# Fitting a minibinder to a PTS EIIA domain

How do you grip a surface where oily and charged groups sit side by side? Nonpolar side chains gain from being covered, while polar ones pay for leaving water unless they find a partner. That is the problem posed by our target, a PTS EIIA type-1 domain-containing protein.

Here is the target: MAAQLSEARASIPIRRVICPSGPLLPLPQVPDPVFAGLMMGDGLAIEPLSSTLIAPCDGVISQLARTHHALTLTAANGAQILLHIGIDTVQLGGAGFTALVAQGDSVRQGQALIEVDLDAVARQATSLISMLVIANGEHYQLDERASGLAQAGQTPLLRLHAMHATTT

And here is our starting minibinder, 79 residues long: MTEEQKDFIEGKRILLKFYREGKEALTEEDKKKLKEIFEKYGPSFVEKIAMLAQLHSIKAEGVPPFNDDPEALIEYLEQ

Folding the sequences together gives this model.
Amino acid sequence: MAAQLSEARASIPIRRVICPSGPLLPLPQVPDPVFAGLMMGDGLAIEPLSSTLIAPCDGVISQLARTHHALTLTAANGAQILLHIGIDTVQLGGAGFTALVAQGDSVRQGQALIEVDLDAVARQATSLISMLVIANGEHYQLDERASGLAQAGQTPLLRLHAMHATTT
Amino acid sequence: MTEEQKDFIEGKRILLKFYREGKEALTEEDKKKLKEIFEKYGPSFVEKIAMLAQLHSIKAEGVPPFNDDPEALIEYLEQ
């Protein structure tokens, strides 16, 4: 029997990119029990101070909501990163969101993905708090989590390490 | 585990079956349960379940779209 050699893949640092700037929040403080309970995956949240969602790393846009309030990006190490703008924002039906990319597009770290009319969204949404979560996080170890105030494209948010195929 | 967590897990089981195997794989109990979840927690809750279930169904290319209209999804499954 040939034992498969399983080595952790090289980590991919993820920079702050949900919104360009703003205070970081641990997920348990998000006013949405699903995100706060980590049911979508582990990660971080931000209270946005600016209107452009940018790519956290290089990758491919694997899903884009038709209402443009959320998307997933698949990184080179296979991590599926969910970026969700605001709370209950699917209910806005696309109002206030303009996609700058399409499903299947390759993107680079820092590339603009979605423009958000923060005033319009704030009037209708439960919250502007936005989330970055690793939706397939059982395959990754998260560390180096940032806290405090983030500057877009500058503040590293967290680091992902691919795990062995077998864990106990 | 909270009631909400149990309902999220059950909703995910149902939608994963739907996206992988199609509408005909769902039992009447499955459809009833998903409708109950939608009525209990609303569209935002079901949208999150659908996002995760669709991710597990993504092929190497030709990514399936988000189901970002949970009310339409429920109506489709009722037909």
């Amino acid at each position: 029997m040939a034992a498969q050699l399983s080595e952790a893949r090289a980590s991919i640092p993820i920079r702050r990119v949900i919104c360009p700037s703003g205070p970081l929040l641990p997920l348990p403080q998000v006013p949405d029990p699903v995100f706060a309970g980590l049911m979508m995956g582990d990660g971080l949240a931000i209270e946005p101070l600016s209107s452009t969602l940018i790519a956290p790393c290089d990758g491919v846009i694997s899903q884009l909501a038709r209402t443009h309030h959320a998307l997933t990006l698949t990184a080179a190490n296979g991590a599926q990163i969910l970026l969700h703008i605001g709370i209950d924002t699917v209910q806005l039906g696309g109002a206030g969101f303009t996609a700058l990319v399409a499903q299947g597009d390759s993107v680079r770290q820092g590339q603009a993905l979605i423009e958000v009319d923060l005033d319009a969204v704030a009037r209708q949404a439960t919250s502007l708090i936005s989330m970055l979560v690793i939706a397939n996080g059982e395959h990754y170890q998260l560390d180096e989590r940032a806290s405090g105030l983030a500057q877009a494209g500058q503040t590293p948010l967290l680091r992902l390490h691919a795990m062995h195929a077998t864990t106990t | 585990m909270t009631e909400e967590q149990k309902d999220f897990i059950e909703g995910k089981r149902i939608l994963l079956k739907f996206y992988r195997e199609g509408k005909e794989a769902l039992t009447e109990e499955d459809k009833k349960k998903l409708k109950e979840i939608f009525e209990k927690y609303g569209p935002s809750f079901v949208e999150k379940i659908a996002m995760l279930a669709q991710l597990h169904s993504i092929k190497a290319e030709g990514v399936p779209p988000f189901n970002d209209d949970p009310e339409a999804l429920i109506e489709y499954l009722e037909q």

All the structures and binding outcomes are computational predictions, and none has been measured by experiment.

The target offers a hydrophobic patch of Pro33, Val34, Phe35, Met39 and Met40, along with the acids Asp32 and Asp88, the histidines His69 and His84, and a polar strand surface at Gln63, Thr72 and Gln80. The binder meets these with helix 1, helix 3 and a loop. We compare each mutant with the running best, initially the starting design.

## Phe8Met

Our model suggests that Phe8Met greatly hinders recognition of the target. In helix 1, Phe8 lies against the target's Val34, Met39 and Met40, whereas methionine reaches only Val34 and Met39. Both side chains are hydrophobic, so the broad, rigid ring probably covers this patch in a way a flexible chain cannot. We keep phenylalanine.

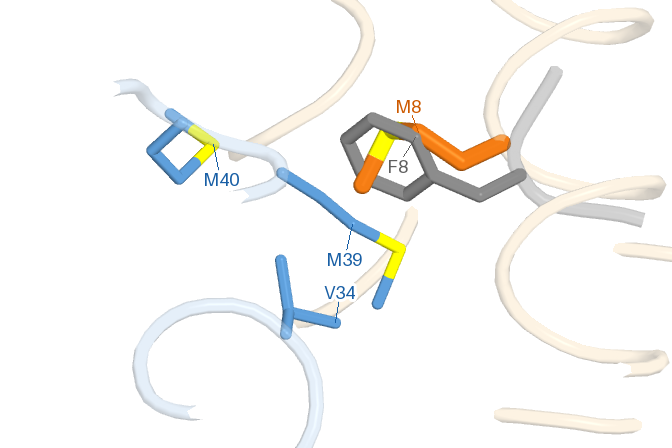
Phe8Met beside the target's Val34, Met39 and Met40, with the old side chain gray, the new one orange and target residues blue. Dashes in these pictures mark polar contacts in a single prediction; the text goes by what most predictions agree on, which may be fewer bonds.

## Phe66Tyr

Given Phe66Tyr, the mutant is expected to roughly equal the running best in binding. This loop phenylalanine has no lasting contact with the target, and tyrosine only grazes the target's Arg66. The added hydroxyl apparently finds little to do, and we leave it behind.

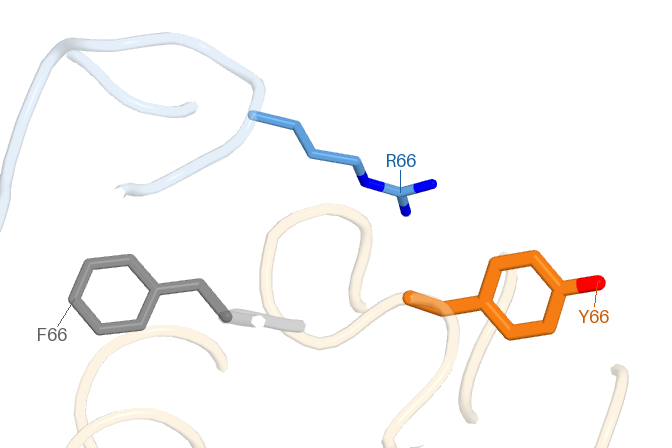
Phe66Tyr near the target's Arg66, with the old binder laid onto the new pose.

## Glu47Met/Gln54Arg

If we made Glu47Met/Gln54Arg, we predict that binding would be severely compromised. In helix 3, Glu47 hydrogen-bonds to the target's His69 and His84 and touches Val90. Methionine gives up those bonds and rests against Ala65, His69 and Val90. Arg54 leans more closely on the target's Gln63, while the binder's Asp68 loses a hydrogen bond to the backbone of Thr67. A long nonpolar chain may suit the histidines poorly, but we cannot separate that from the new charge. Neither mutation stays.

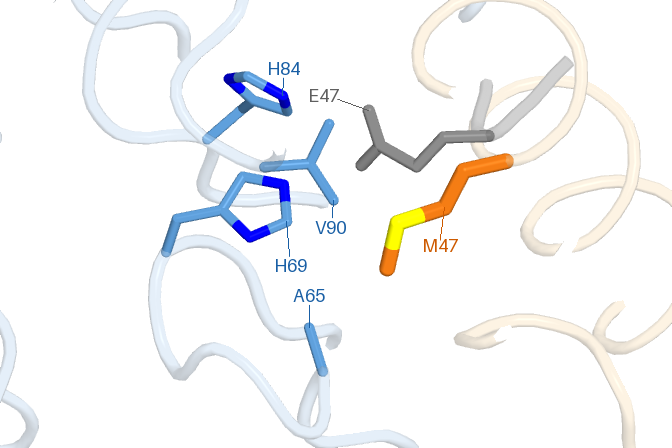
Glu47Met among the target's Ala65, His69, His84 and Val90.

## Phe8Tyr/Glu47Gln

The Phe8Tyr/Glu47Gln mutant is predicted to bind the target much worse. Tyrosine keeps the ring's contacts and even hydrogen-bonds to the backbone of the target's Met39. Gln47 touches Val90 but loses the histidine bonds. Elsewhere, the binder's Asp68 trades its salt bridge with Arg66 for a hydrogen bond to Thr67, and its Glu4 comes near the like-charged Asp32. Either mutation could be responsible, and we discard both.

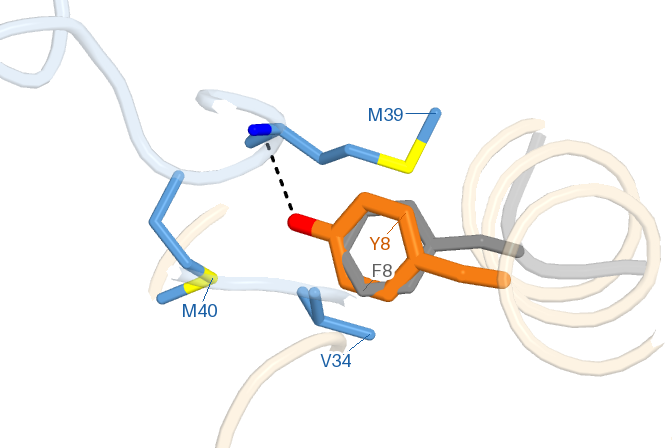
Phe8Tyr against the target's Val34, Met39 and Met40.

## Gln54Met/Leu55Ile

Set against the running best, Gln54Met/Leu55Ile is indistinguishable in predicted binding. Met54 settles onto the target's Gln63, which glutamine only brushed. Next along helix 3, isoleucine keeps leucine's contacts with Thr72 and Gln80 but exchanges Gln63 for Ala135. This looks like an even redistribution of packing, and the running best stands.

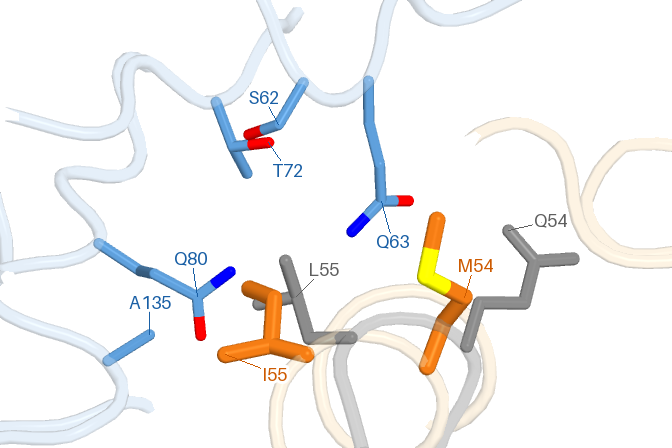
Leu55Ile and Gln54Met near the target's Gln63, Thr72, Gln80 and Ala135.

## Glu4Met

Modeling suggests that with Glu4Met the binder gains affinity for the target. Glu4, early in helix 1, touches the target's Pro33. Methionine keeps that contact and extends to Met39. It probably helps to cover more of the hydrophobic patch while removing a negative charge from the neighborhood of Asp32. This mutant becomes the running best.

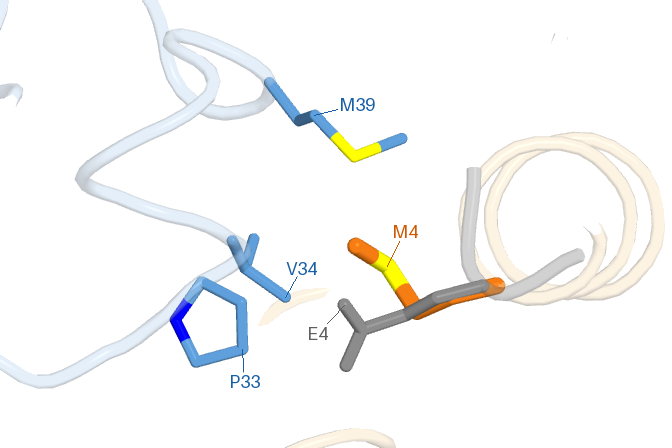
Glu4Met beside the target's Pro33, Val34 and Met39.

## Leu52Ile

Our model suggests that Leu52Ile has little effect on recognition. Leucine in helix 3 rests on the target's Met40, and isoleucine does the same while also reaching Ala135. The two are alike in size and chemistry, which may explain the tie. Leucine stays.

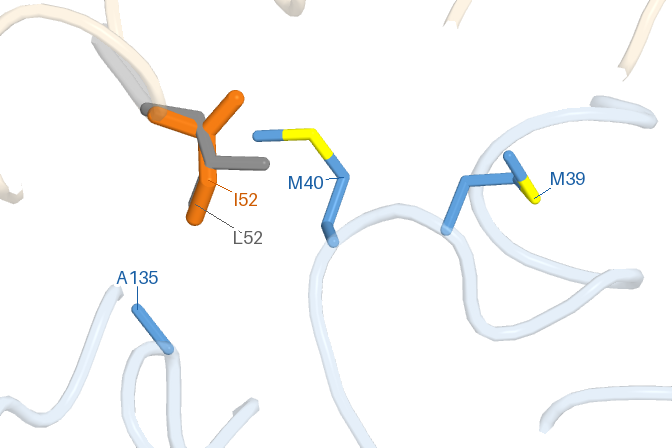
Leu52Ile near the target's Met39, Met40 and Ala135.

## Pro43His/Asn67Asp

With Pro43His/Asn67Asp, we expect binding on a par with the running best. Pro43 in helix 3 sits against the target's Gln91, which histidine hardly reaches. In the loop, Asn67 has no regular partner, and aspartate merely skims the target's Gln63, Ala65 and Arg66. Both positions seem peripheral here, and we do not adopt the pair.

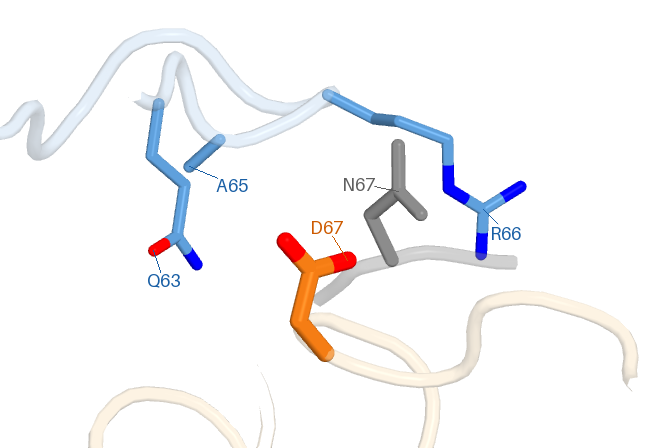
Asn67Asp near the target's Gln63, Ala65 and Arg66.

## Phe8Ala/Glu47Gln

Were we to make Phe8Ala/Glu47Gln, binding would be expected to suffer badly. Alanine leaves the target's Val34 and Met40 and scarcely meets Met39. Gln47 again lacks the histidine bonds, although the binder's Ser44 gains a hydrogen bond to Gln91. Given what Phe8Met does alone, removing the ring is a plausible cause, but glutamine's share remains unknown. We drop both.

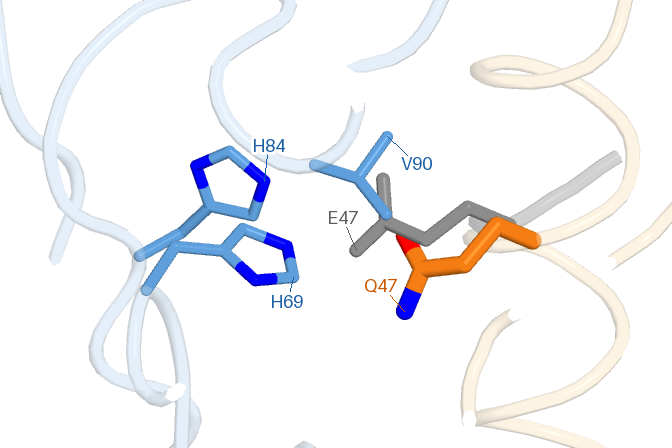
Glu47Gln beside the target's His69, His84 and Val90.

## Ser44His/Leu55Thr

The Ser44His/Leu55Thr mutant is predicted to bind about as well as the running best. In helix 3, His44 preserves serine's hydrogen bond to the target's Asp88 and adds contact with Val90 and Gln91, while the binder's Pro43 loses Gln91. Thr55 hydrogen-bonds to Thr72 and makes backbone hydrogen bonds with Gln63 and Gln80. These bonds may only repay the cost of taking polar groups out of water. Neither mutation goes forward.

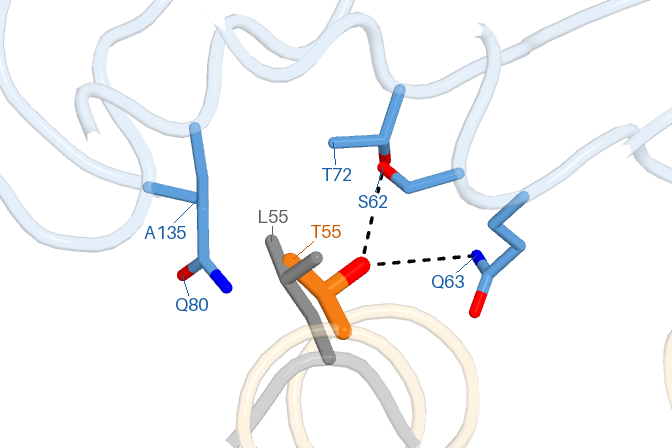
Leu55Thr facing the target's Gln63, Thr72 and Gln80.

## His56Val

When we compare His56Val with the running best, computed binding is essentially the same. His56 in helix 3 lightly brushes the target's Gln80, Ala135 and Asn136, and valine makes no consistent contact. There seems to be little to lose in this pose. We retain histidine.

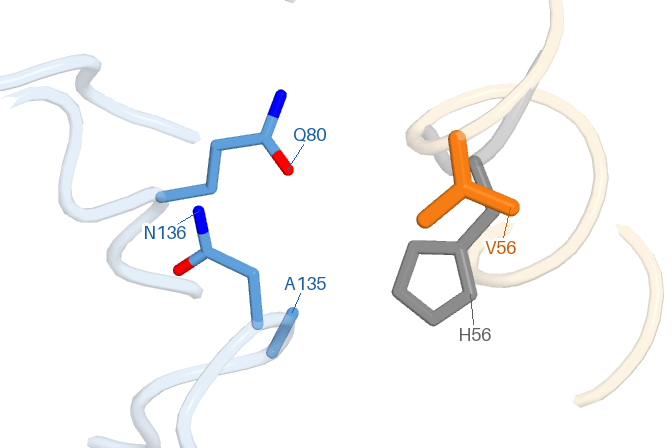
His56Val near the target's Gln80, Ala135 and Asn136.

## Phe8Ile/Leu55Ser

Modeling suggests that with Phe8Ile/Leu55Ser the binder loses affinity. Isoleucine holds on to the target's Met39 but misses Val34 and Met40. Ser55 leaves Thr72, stays against Gln80 and hydrogen-bonds to Gln63, while the binder's His56 gains a hydrogen bond to Glu138. Reduced cover of the hydrophobic patch is the likely problem, though serine may contribute. The pair is set aside.

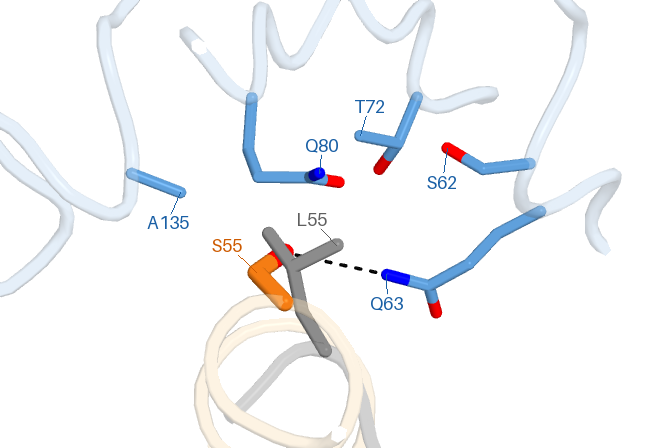
Leu55Ser facing the target's Gln63, Thr72 and Gln80.

## Leu52Asn/Asp68Glu

Our model suggests that Leu52Asn/Asp68Glu leaves recognition much as it is. Asn52 still touches the target's Met40 and adds a hydrogen bond to the backbone of Met39, perhaps offsetting the lost hydrophobicity. In the loop, Glu68 keeps the contacts with Ala65 and Arg66, including the bond to the Arg66 backbone, but loses the hydrogen bonds to Thr67. The running best is unchanged.

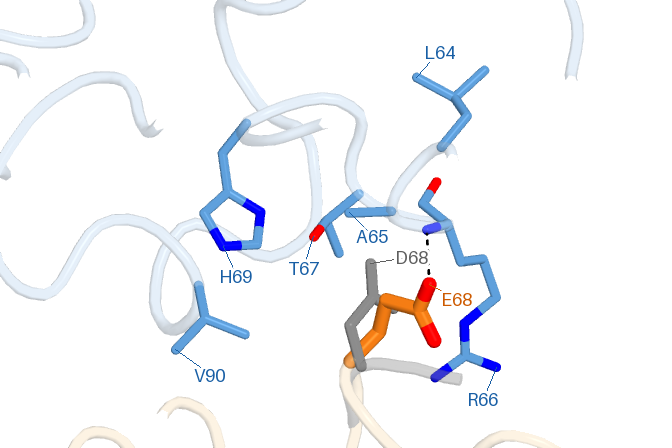
Asp68Glu beside the target's Ala65, Arg66 and Thr67.

## Lys48Arg/Leu55Phe

Given Lys48Arg/Leu55Phe, the mutant is expected to fall far short of the running best in binding. Lys48 in helix 3 lays its chain across the target's Val34, Phe35 and Met40 and forms a salt bridge with Asp32. Arginine keeps all this and also pairs with Asp88. Phe55 adds Gln63 and Ala135 to leucine's contacts, while the binder's Ser44 stops packing against Asp88. These mostly richer contacts do not explain the result, although either bulkier side chain might strain the fit. We take neither.

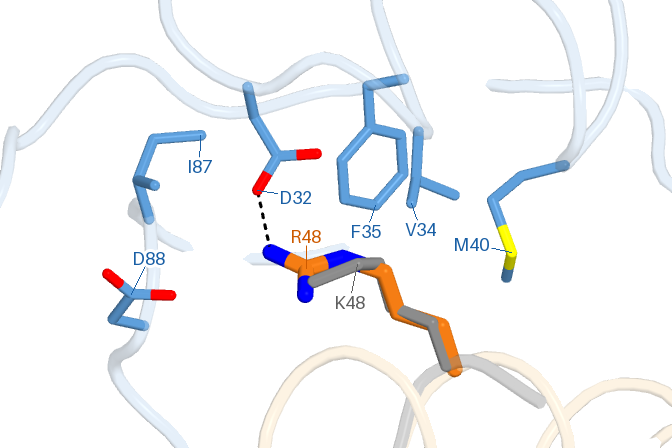
Lys48Arg among the target's Asp32, Val34, Phe35, Met40 and Asp88.

## Glu47Ser/Asn67Asp

If we made Glu47Ser/Asn67Asp, we predict that binding would improve. Serine touches the target's Val90 but forgoes the histidine bonds, so those are evidently dispensable in this setting. Asp67 only grazes Ala65 and Val90. Over in helix 1, Met4 now meets the target's Val34 and Ile9 meets Met39, while the binder's Met51 loses Ala70 and its Asp68 loses the bond to the Arg66 backbone.

Perhaps a small residue at 47 lets the binder settle differently, as methionine and glutamine might not. Asn67Asp brings no gain alongside Pro43His, but neither of the present mutations is tested alone. Both join Met4 in the running best.

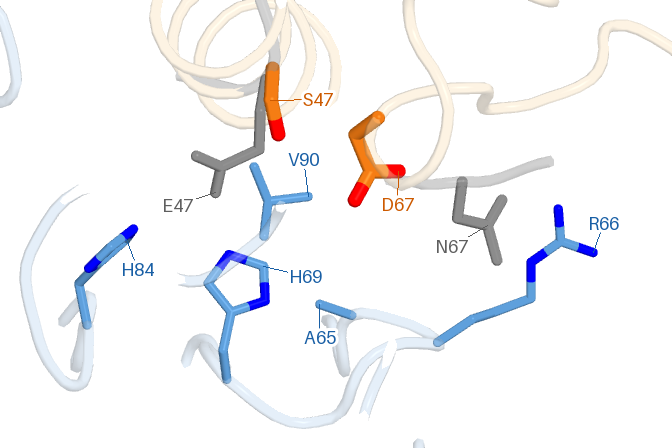
Glu47Ser and Asn67Asp near the target's Ala65, Arg66, His69, His84 and Val90.

## Met4Val/Lys48Ile

The Met4Val/Lys48Ile mutant is predicted to bind far less well. Valine touches the target's Met39 instead of Pro33 and Val34. Ile48 keeps Phe35 and Met40 but loses Val34 and the salt bridge to Asp32, and the binder's Ile9 slips off Met39. The shorter, branched side chains probably leave the patch underfilled and the acid unpaired, though we cannot divide the blame. Met4 and Lys48 stay.

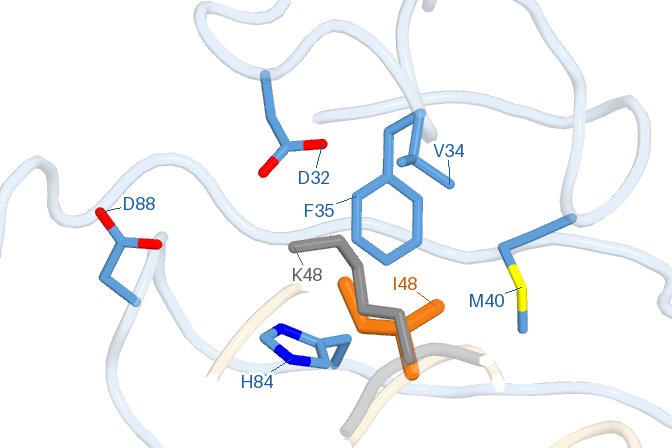
Lys48Ile near the target's Asp32, Val34, Phe35 and Met40.

## Gln5Met

Placed beside the running best, Gln5Met shows no clear difference in modeled binding. Both side chains extend from helix 1 onto the target's Met39. Glutamine's methylene groups may already supply the packing available here, so we keep it.

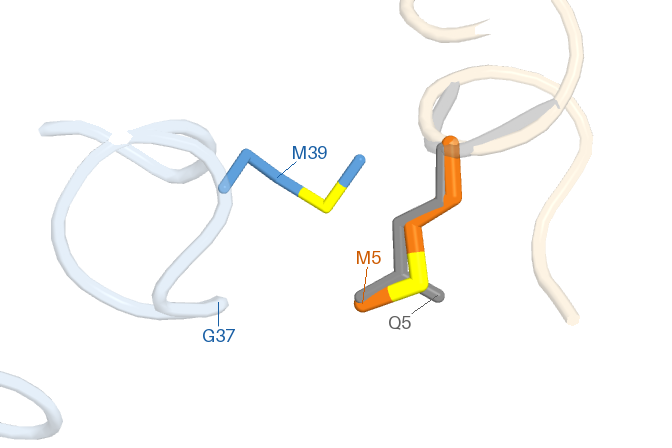
Gln5Met beside the target's Gly37 and Met39.

## What this target wants

The best design overall carries Glu4Met/Glu47Ser/Asn67Asp and is predicted to bind better than the start, with a confidently modeled interface.

Here is its sequence: MTEMQKDFIEGKRILLKFYREGKEALTEEDKKKLKEIFEKYGPSFVSKIAMLAQLHSIKAEGVPPFDDDPEALIEYLEQ

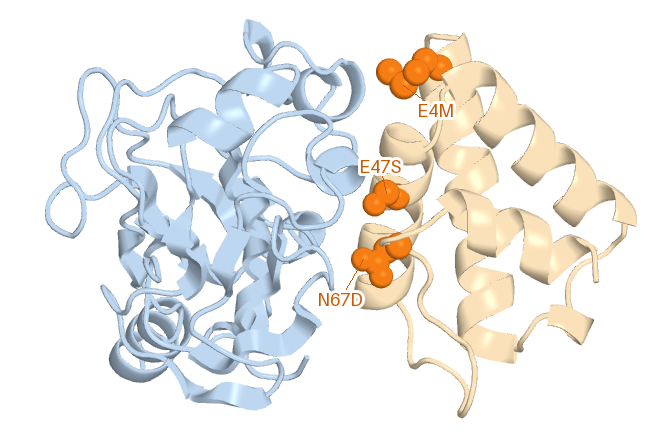
The whole final complex, with the target pale blue, the binder pale orange and side chains that differ from the start as orange spheres.

Above all, the predictions favor covering the target's hydrophobic patch. That means phenylalanine at binder position 8, over Val34, Met39 and Met40, and a long nonpolar side chain such as methionine at 4, beside Pro33. At 48 they favor lysine, which packs on the patch and pairs with Asp32, though its replacements are tested only in combination. Near the histidines, they favor a small serine at 47, together with aspartate at 67.

The binder's Ser44 and Asp68 provide polar links to the target's Asp88 and Arg66. The models tolerate the substitutions tried at those positions and at 5, 43, 52, 56 and 66, as well as isoleucine or threonine at 55.

They argue against giving up the ring at 8, and counsel caution with methionine or glutamine at 47, shorter branched residues at 4 and 48, and added bulk at 48 and 55 together. On this surface, an extra hydrogen bond or salt bridge is no guarantee of better predicted binding.